# Minibinder variants against methyltransferase-like protein 5

The target is methyltransferase-like protein 5 from Ignisphaera.

Target sequence: MVRNKKELEIALTDVPSFRTPIKKLEQYMCDSSIASELLWNAYIHGDIKGKTVADLGCGTGILSYGTLLLGAKNVLCIDIDPTALYIAKKFLDGVPSVSSNIHYICCDVRKLFLRSIDTIVMNPPFGVYSWGMDLEFLEKAFEISPSNIYSIHKYNPNSHKLITKLAYRKGYTVRIIHTGSMLIHATYEDHVKRIHRFKVSIYKFTK

Starting binder: MAEITKRRKGKSFIVTLTGPTGIGREVYVDVEDDDPDNDNPDLVEVIPIPDGSDSDLFIVRAKPN

The predicted pose of the binder on its target:
């Protein structure tokens, strides 16, 4: 269906945004350019097609949708916000070729464990409003112990050192596969429009 | 109709989520209760959406003490 990264990037623009994004959850939609970088890299390394993929903190499902377009066998779209999942489900129910390969679980990722996951993809909260949440998502991903983890994080040298140390302790090698900039537009429940620019890195963890 | 089973294991419940036509999934959910012999199923809330049909969305959460 999708033949290259550019076609993937364009397809990802169809995913709807959060209706009423929640500040404490740091809800925003991942840029289709960053999402396509993550997903295409995972795909060309054989980590998507025919695999069981979990999307931790999936929001309205941009990463989940991309994995389905790239031939994931099963996708678990997991988020604590049931409204975000309902938006994702409503959109993806309208795509017959993929709608039977995705399942939605409304749960706190921190209290969750899953077995038999091949690949985790995630764009966790950066920890701007909920300190340490990005590391809690990583800890959970390592506990689930898939063969590969692809995760988007705000980049700085101190975070990188900590991420690397945690991955090593859990038996993962770590690489940054892409570094870019993400511009985030959010109007949360306080009705304040926010525009943030972050340096972000896509991390790949392999065991 | 979705089939939901719950079983206590240590600090978690194992929740099996099986839709009428789907493959079952085991989801482990940590609970606040710290008695591993307390298997009260009300410690974990599981809500299939839509209820009574081919559900592919499940709300799964520990209930507070």

Every structure and binding outcome here is a prediction, and nothing has been measured.

## Round 1

Problem: The first baseline is the starting binder, whose I59, in strand 5, rests against target C106. Is predicted binding with I59->M better, worse or tied?

Solution: Far worse. The binder can no longer be placed reliably. Methionine is longer and more flexible, and probably fits here less well than compact, beta-branched isoleucine.

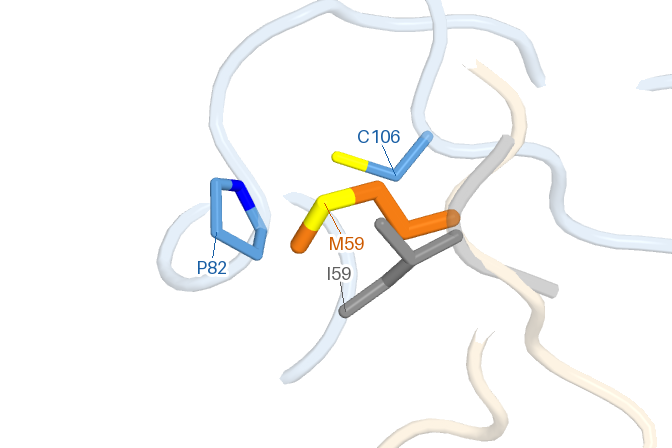
I59->M near target P82 and C106, with the old side chain gray, the new one orange and target residues blue. The close-ups each come from a single predicted structure, whose polar contacts are dashed; the text follows the consensus of the predictions, so the two can differ.

## Round 2

Problem: Binder L57, in strand 5, nestles against target L85, K89 and Y104. Does L57->I affect predicted binding?

Solution: It seems to: modelled binding weakens, and the pose becomes uncertain. The two side chains are equal in size, so the space between the target's helix and strand likely prefers leucine's branching.

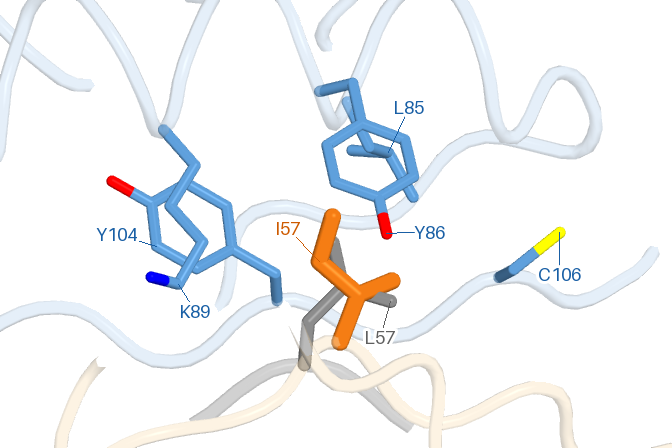
L57->I beside target L85, Y86, K89, Y104 and C106.

## Round 3

Problem: Binder F58, in strand 5, forms backbone hydrogen bonds with target Y104 and C106. With F58->P, is the binder expected to become less sticky?

Solution: Yes, far less sticky in the prediction, with no dependable pose. Proline lacks an amide hydrogen and distorts strands, which probably breaks the pairing.

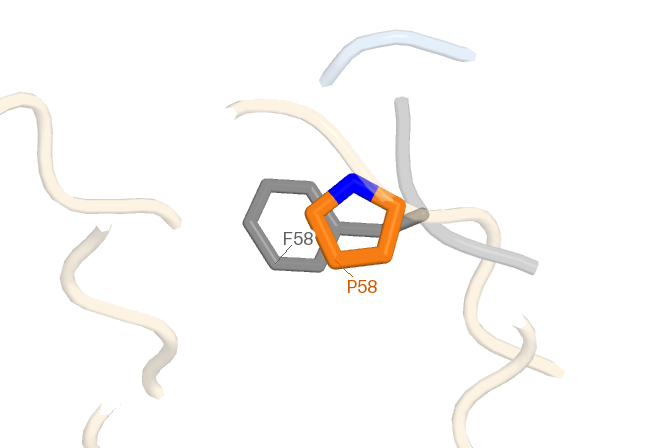
F58->P, with the old binder overlaid on the new pose and no target residue close enough to draw.

## Round 4

Problem: Binder I59 touches target C106. True or false: relative to the baseline, I59->L is predicted to favor binding?

Solution: False; it is predicted to disfavor binding strongly, and placement is unreliable. Leucine and methionine are both hydrophobic but lack a beta branch, suggesting that isoleucine's shape or strand preference matters.

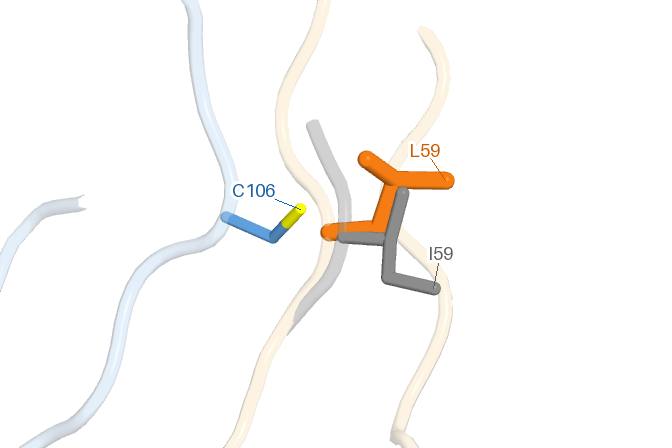
I59->L next to target C106.

## Round 5

Problem: Binder Y28, in strand 3, pairs its backbone with target F113, lies against F113 and R115, and hydrogen-bonds to R115. How should Y28->E rank against the baseline in predicted binding?

Solution: Above it, so this variant becomes the baseline. The pose shifts, and E28 pairs with the backbone of target K111. Binder L17 now reaches target I105, and binder I23 reaches target T52 and N74. Binder V27 leaves target L112, and binder D30 loses its backbone bond and packing with target K111.

Strand 3 appears to slide by two residues, perhaps because glutamate suits the positive K111 and no ring holds the old alignment. The gain may come from this rearrangement as a whole.

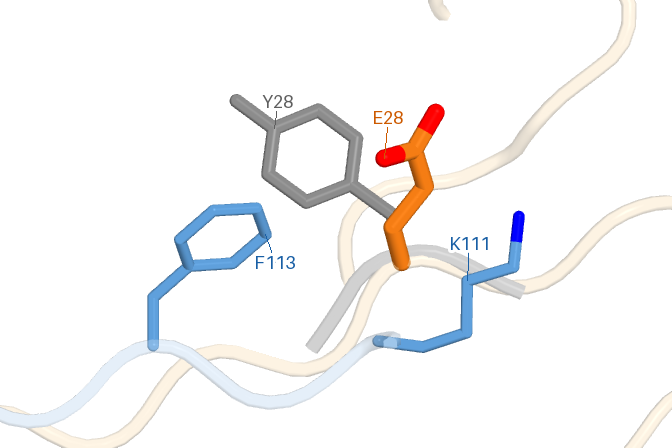
Y28->E near target K111 and F113, with the old binder overlaid on the new pose.

## Round 6

Problem: Binder D54, in a loop, touches target S100. Which bin does the prediction put D54->T in: stronger binder, weaker binder or no change?

Solution: Essentially no change, so the baseline keeps D54. Threonine touches S100 too, suggesting that this contact does not need a negative charge.

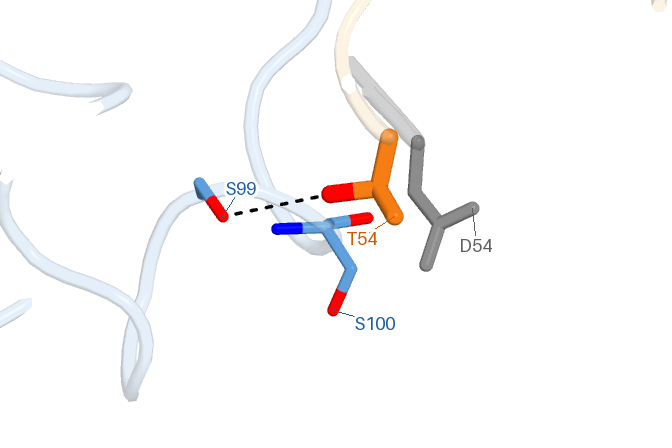
D54->T beside target S99 and S100.

## Round 7

Problem: Binder V27, in strand 3, touches target C107. Binder D56, in strand 5, contacts and hydrogen-bonds to target H103 and pairs with the backbone of Y104. Is predicted binding with V27->T + D56->T better, worse or tied?

Solution: Far worse, with no trustworthy pose. A hydroxyl at 27 may spoil a nonpolar contact, or threonine at 56 may lose the H103 bond. The two effects cannot be separated.

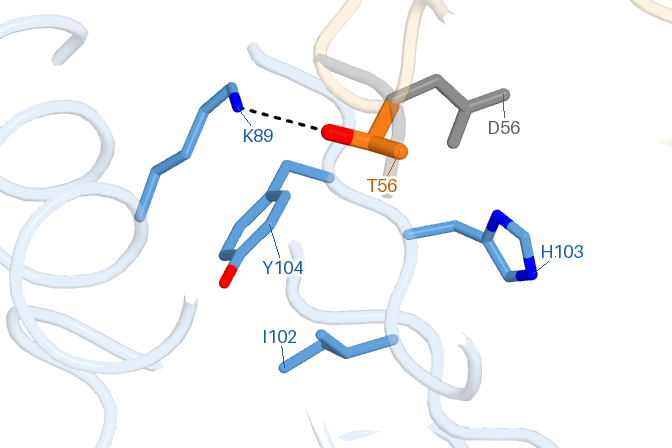
D56->T among target K89, I102, H103 and Y104.

## Round 8

Problem: Binder L57 still sits against target L85, K89 and Y104. With L57->R, is the binder expected to become less sticky?

Solution: Yes, modelled binding falls sharply, and the binder's position is uncertain. Arginine probably forces a long, charged side chain into a largely nonpolar site, beside the like charge of K89.

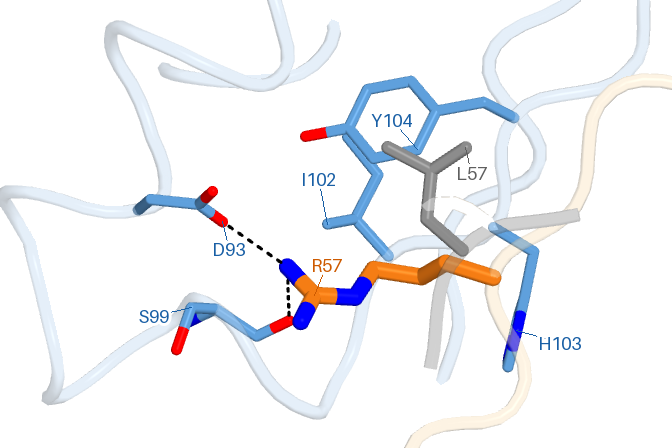
L57->R with target D93, S99, I102, H103 and Y104, the old binder overlaid on the new pose.

## Round 9

Problem: Binder I23, in a loop, lies across target T52, N74 and L76. True or false: relative to the baseline, I23->T is predicted to favor binding?

Solution: False; predicted binding is much weaker, and no convincing pose emerges. Threonine keeps the beta branch but is smaller and polar, so this patch likely needs more hydrophobic surface.

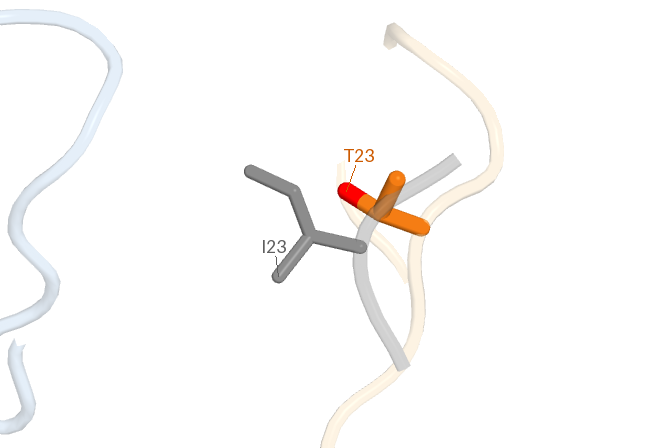
I23->T, with the old binder overlaid on the new pose and no target residue within drawing range.

## Round 10

Problem: Binder E26, in strand 3, pairs with the backbone of target F113. How should E26->Y rank against the baseline in predicted binding?

Solution: Below it. Tyrosine keeps the pairing and adds packing against F113, but binder S53 and S55 lose hydrogen bonds to target K89. The local gain apparently fails to offset those losses or the missing charge.

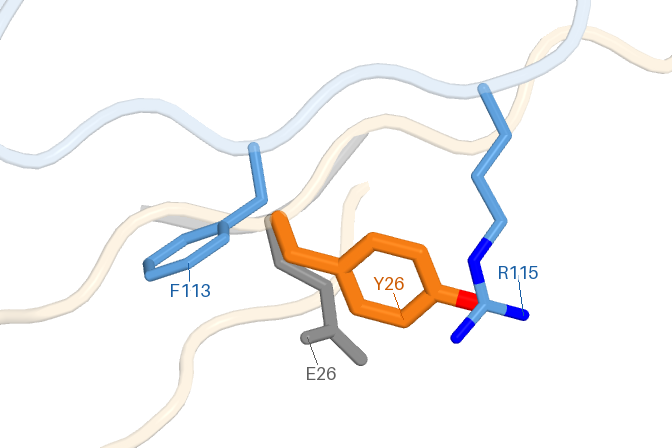
E26->Y beside target F113 and R115.

## Round 11

Problem: Binder S55, in a loop, hydrogen-bonds to target K89 and D93 and touches I102, while binder I59 meets target C106. Is predicted binding with S55->E + I59->W better, worse or tied?

Solution: Far worse, and the binder cannot be placed with confidence. Tryptophan may be too bulky for the sensitive position 59, and glutamate may repel D93. Either or both could be responsible.

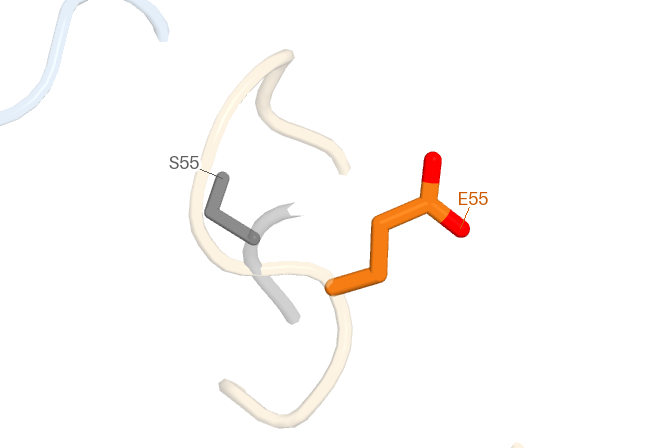
S55->E, with the old binder overlaid on the new pose and no target residue near enough to show.

## Round 12

Problem: Binder E26 meets target F113 backbone to backbone. Does E26->V affect predicted binding?

Solution: It seems to: modelled binding weakens. Valine keeps the pairing and leans on F113, but binder G24 loses its backbone bond to target R115. Binder D51 loses a salt bridge to target K89, though it also escapes the like charge of target D93.

Both tyrosine and valine add packing yet rank lower, suggesting that glutamate's charge is more useful along this strand, which carries target K111 and R115.

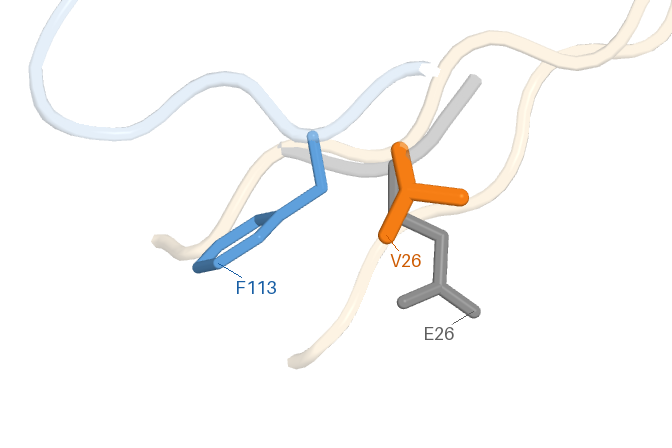
E26->V next to target F113.

## Round 13

Problem: Binder I23 covers target T52, N74 and L76. With I23->S, is the binder expected to become less sticky?

Solution: Yes, far less sticky in the model, which finds no reliable pose. Serine offers even less nonpolar surface than threonine, supporting the idea that I23 is a hydrophobic anchor.

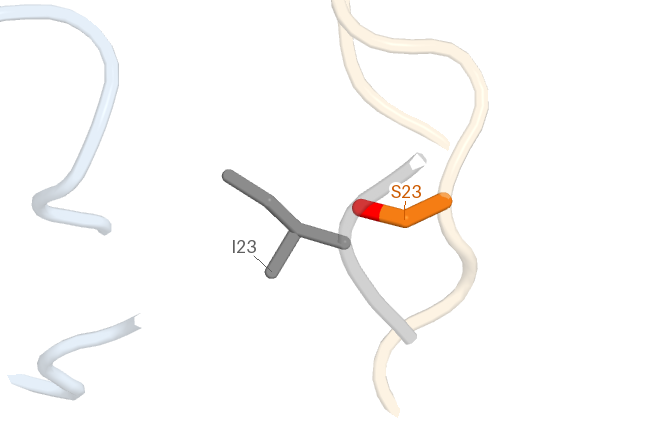
I23->S, with the old binder overlaid on the new pose and no target residue close enough to draw.

## Round 14

Problem: Binder L17, in strand 2, touches target I105, and binder I23 touches target T52, N74 and L76. True or false: relative to the baseline, L17->V + I23->K is predicted to favor binding?

Solution: False; it is predicted to disfavor binding heavily, leaving the pose in doubt. Lysine charges an apparent hydrophobic anchor, and valine may fall short of I105, but neither is tested alone.

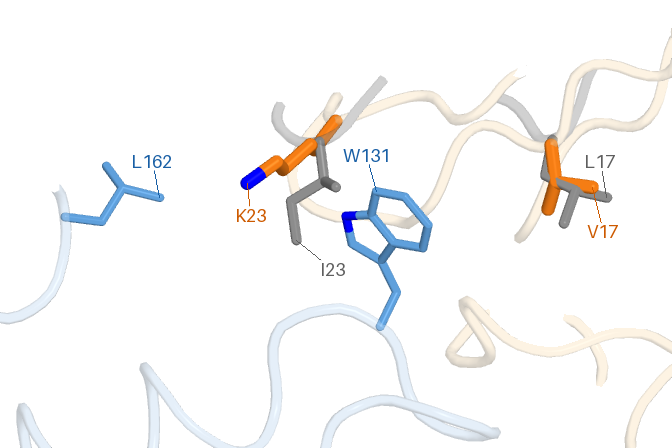
L17->V + I23->K with target W131 and L162, the old binder overlaid on the new pose.

## Round 15

Problem: Binder D56 contacts and hydrogen-bonds to target H103 and pairs with the backbone of Y104. Binder F58 pairs with target Y104 and C106. Which bin does the prediction put D56->K + F58->Y in: stronger binder, weaker binder or no change?

Solution: A much stronger predicted binder, and both substitutions join the baseline. The backbone pairings persist, while K56 trades H103 for a hydrogen bond to the backbone of target S99. Binder D51 and S53 lose their bonds to target K89, and D51 is no longer close to target D93.

Lysine's reach and reduced repulsion between acids may help, as may tyrosine's hydroxyl, although it makes no evident new contact. Neither substitution can take the credit alone.

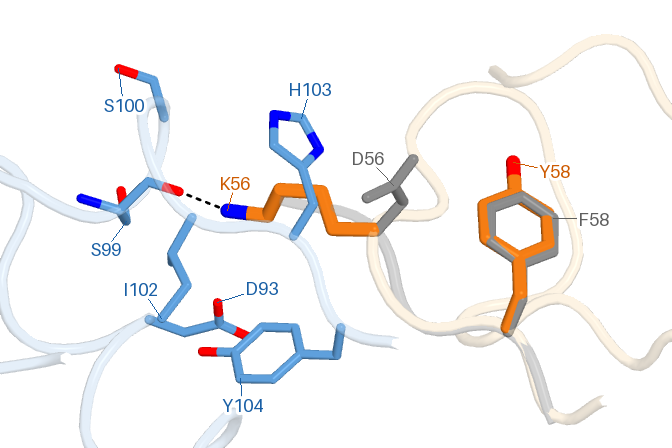
D56->K + F58->Y with target D93, S99, S100, I102, H103 and Y104.

## Round 16

Problem: Binder G19, in a loop, has no consistent contact with the target. How should G19->F rank against the baseline in predicted binding?

Solution: Below it. F19 settles against target H103, binder K56 gains packing with target H103 and Y104, and binder R25 bonds to the backbone of target R115. However, binder T21 leaves H103, and binder I23 leaves target T52 and N74. The ring probably displaces a loop that was already well seated.

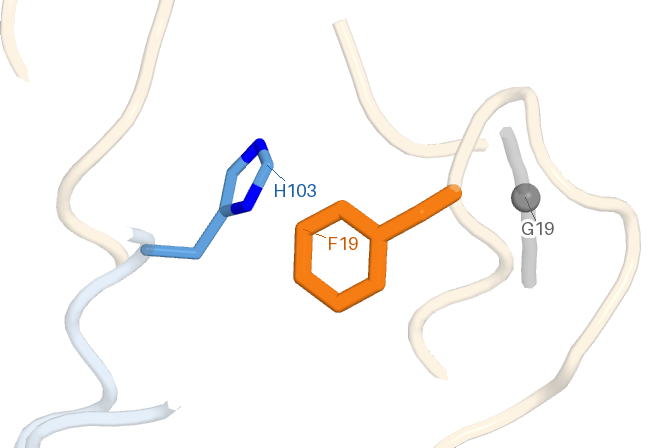
G19->F beside target H103.

## Round 17

Problem: Binder G24, in strand 3, pairs with the backbone of target R115, and binder K56 bonds to the backbones of target S99 and Y104. Is predicted binding with G24->I + K56->V better, worse or tied?

Solution: Worse. I24 only grazes target F113, L114 and R115, and V56 only brushes target K89 and Y104. Binder L17 and R25 leave target I105, and binder I23 trades target T52 for H103. Binder D51 regains its salt bridge to target K89, again near D93. The lost backbone bonds are a likely cause, though each substitution's share is unknown.

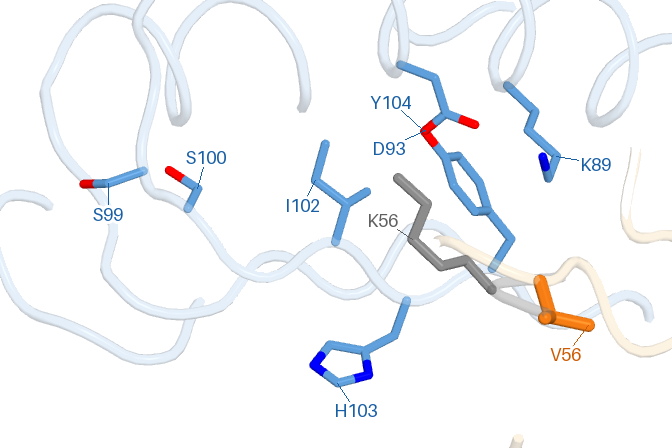
K56->V among target K89, D93, S99, S100, I102, H103 and Y104.

## Round 18

Problem: In the current baseline, binder loop residue D54 makes no lasting target contact. Which bin does the prediction put D54->P in: stronger binder, weaker binder or no change?

Solution: A much weaker predicted binder. P54 touches target S99, binder S53 gains hydrogen bonds to target K89 and D93, and binder S55 gains one to K89, while binder T21 leaves target H103. These contacts do not explain so large a drop. Since threonine was tolerated earlier, proline's rigidity may strain the loop.

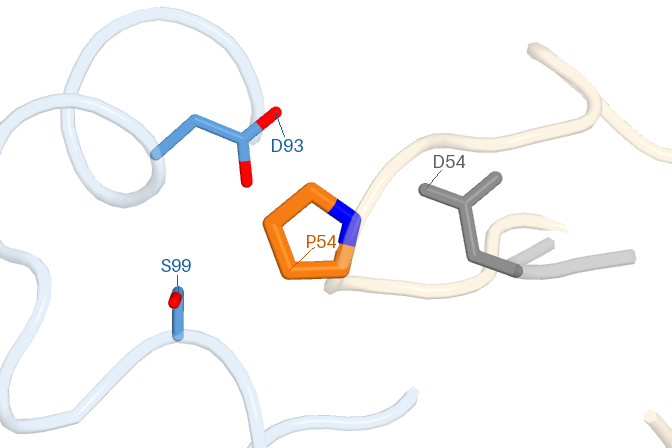
D54->P near target D93 and S99, with the old binder overlaid on the new pose.

## What the predictions favor

The best design carries Y28->E + D56->K + F58->Y. It is predicted to bind far better than the start, with a confidently modelled interface.

Final binder: MAEITKRRKGKSFIVTLTGPTGIGREVEVDVEDDDPDNDNPDLVEVIPIPDGSDSKLYIVRAKPN

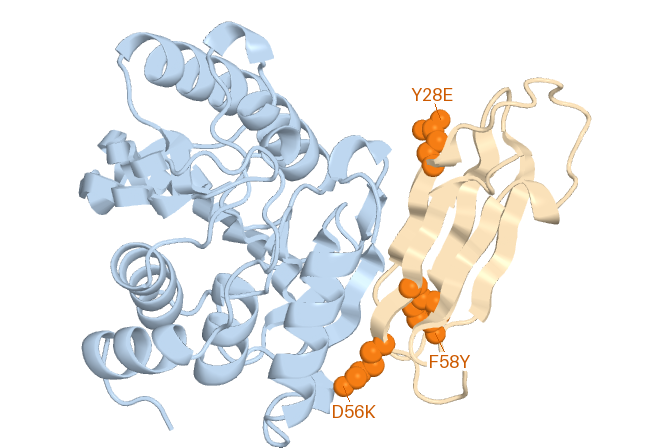
The final complex, with the target pale blue, the binder pale orange and the side chains from Y28->E + D56->K + F58->Y as orange spheres.

The predictions favor backbone pairing along two stretches of the target. Binder K56, Y58 and V60 pair with target Y104 and C106, while binder G24, E26 and E28 pair with target R115, F113 and K111.

They also favor closely fitted hydrophobic side chains: leucine at binder 57 against target L85, K89 and Y104, isoleucine at 59 against target C106, and isoleucine at 23 against target T52, N74 and L76. Glutamate is preferred at binder 26 and 28, with nearby D30 forming a salt bridge to target K111. Lysine at 56 and tyrosine at 58 are supported as a pair.

The models disfavor proline at binder 54 or 58, polar or charged residues at 23 or 57, a bulky ring at 19, and even conservative swaps at 57 or 59. Added packing is a poor guide by itself, because a new contact often comes with losses elsewhere in the interface.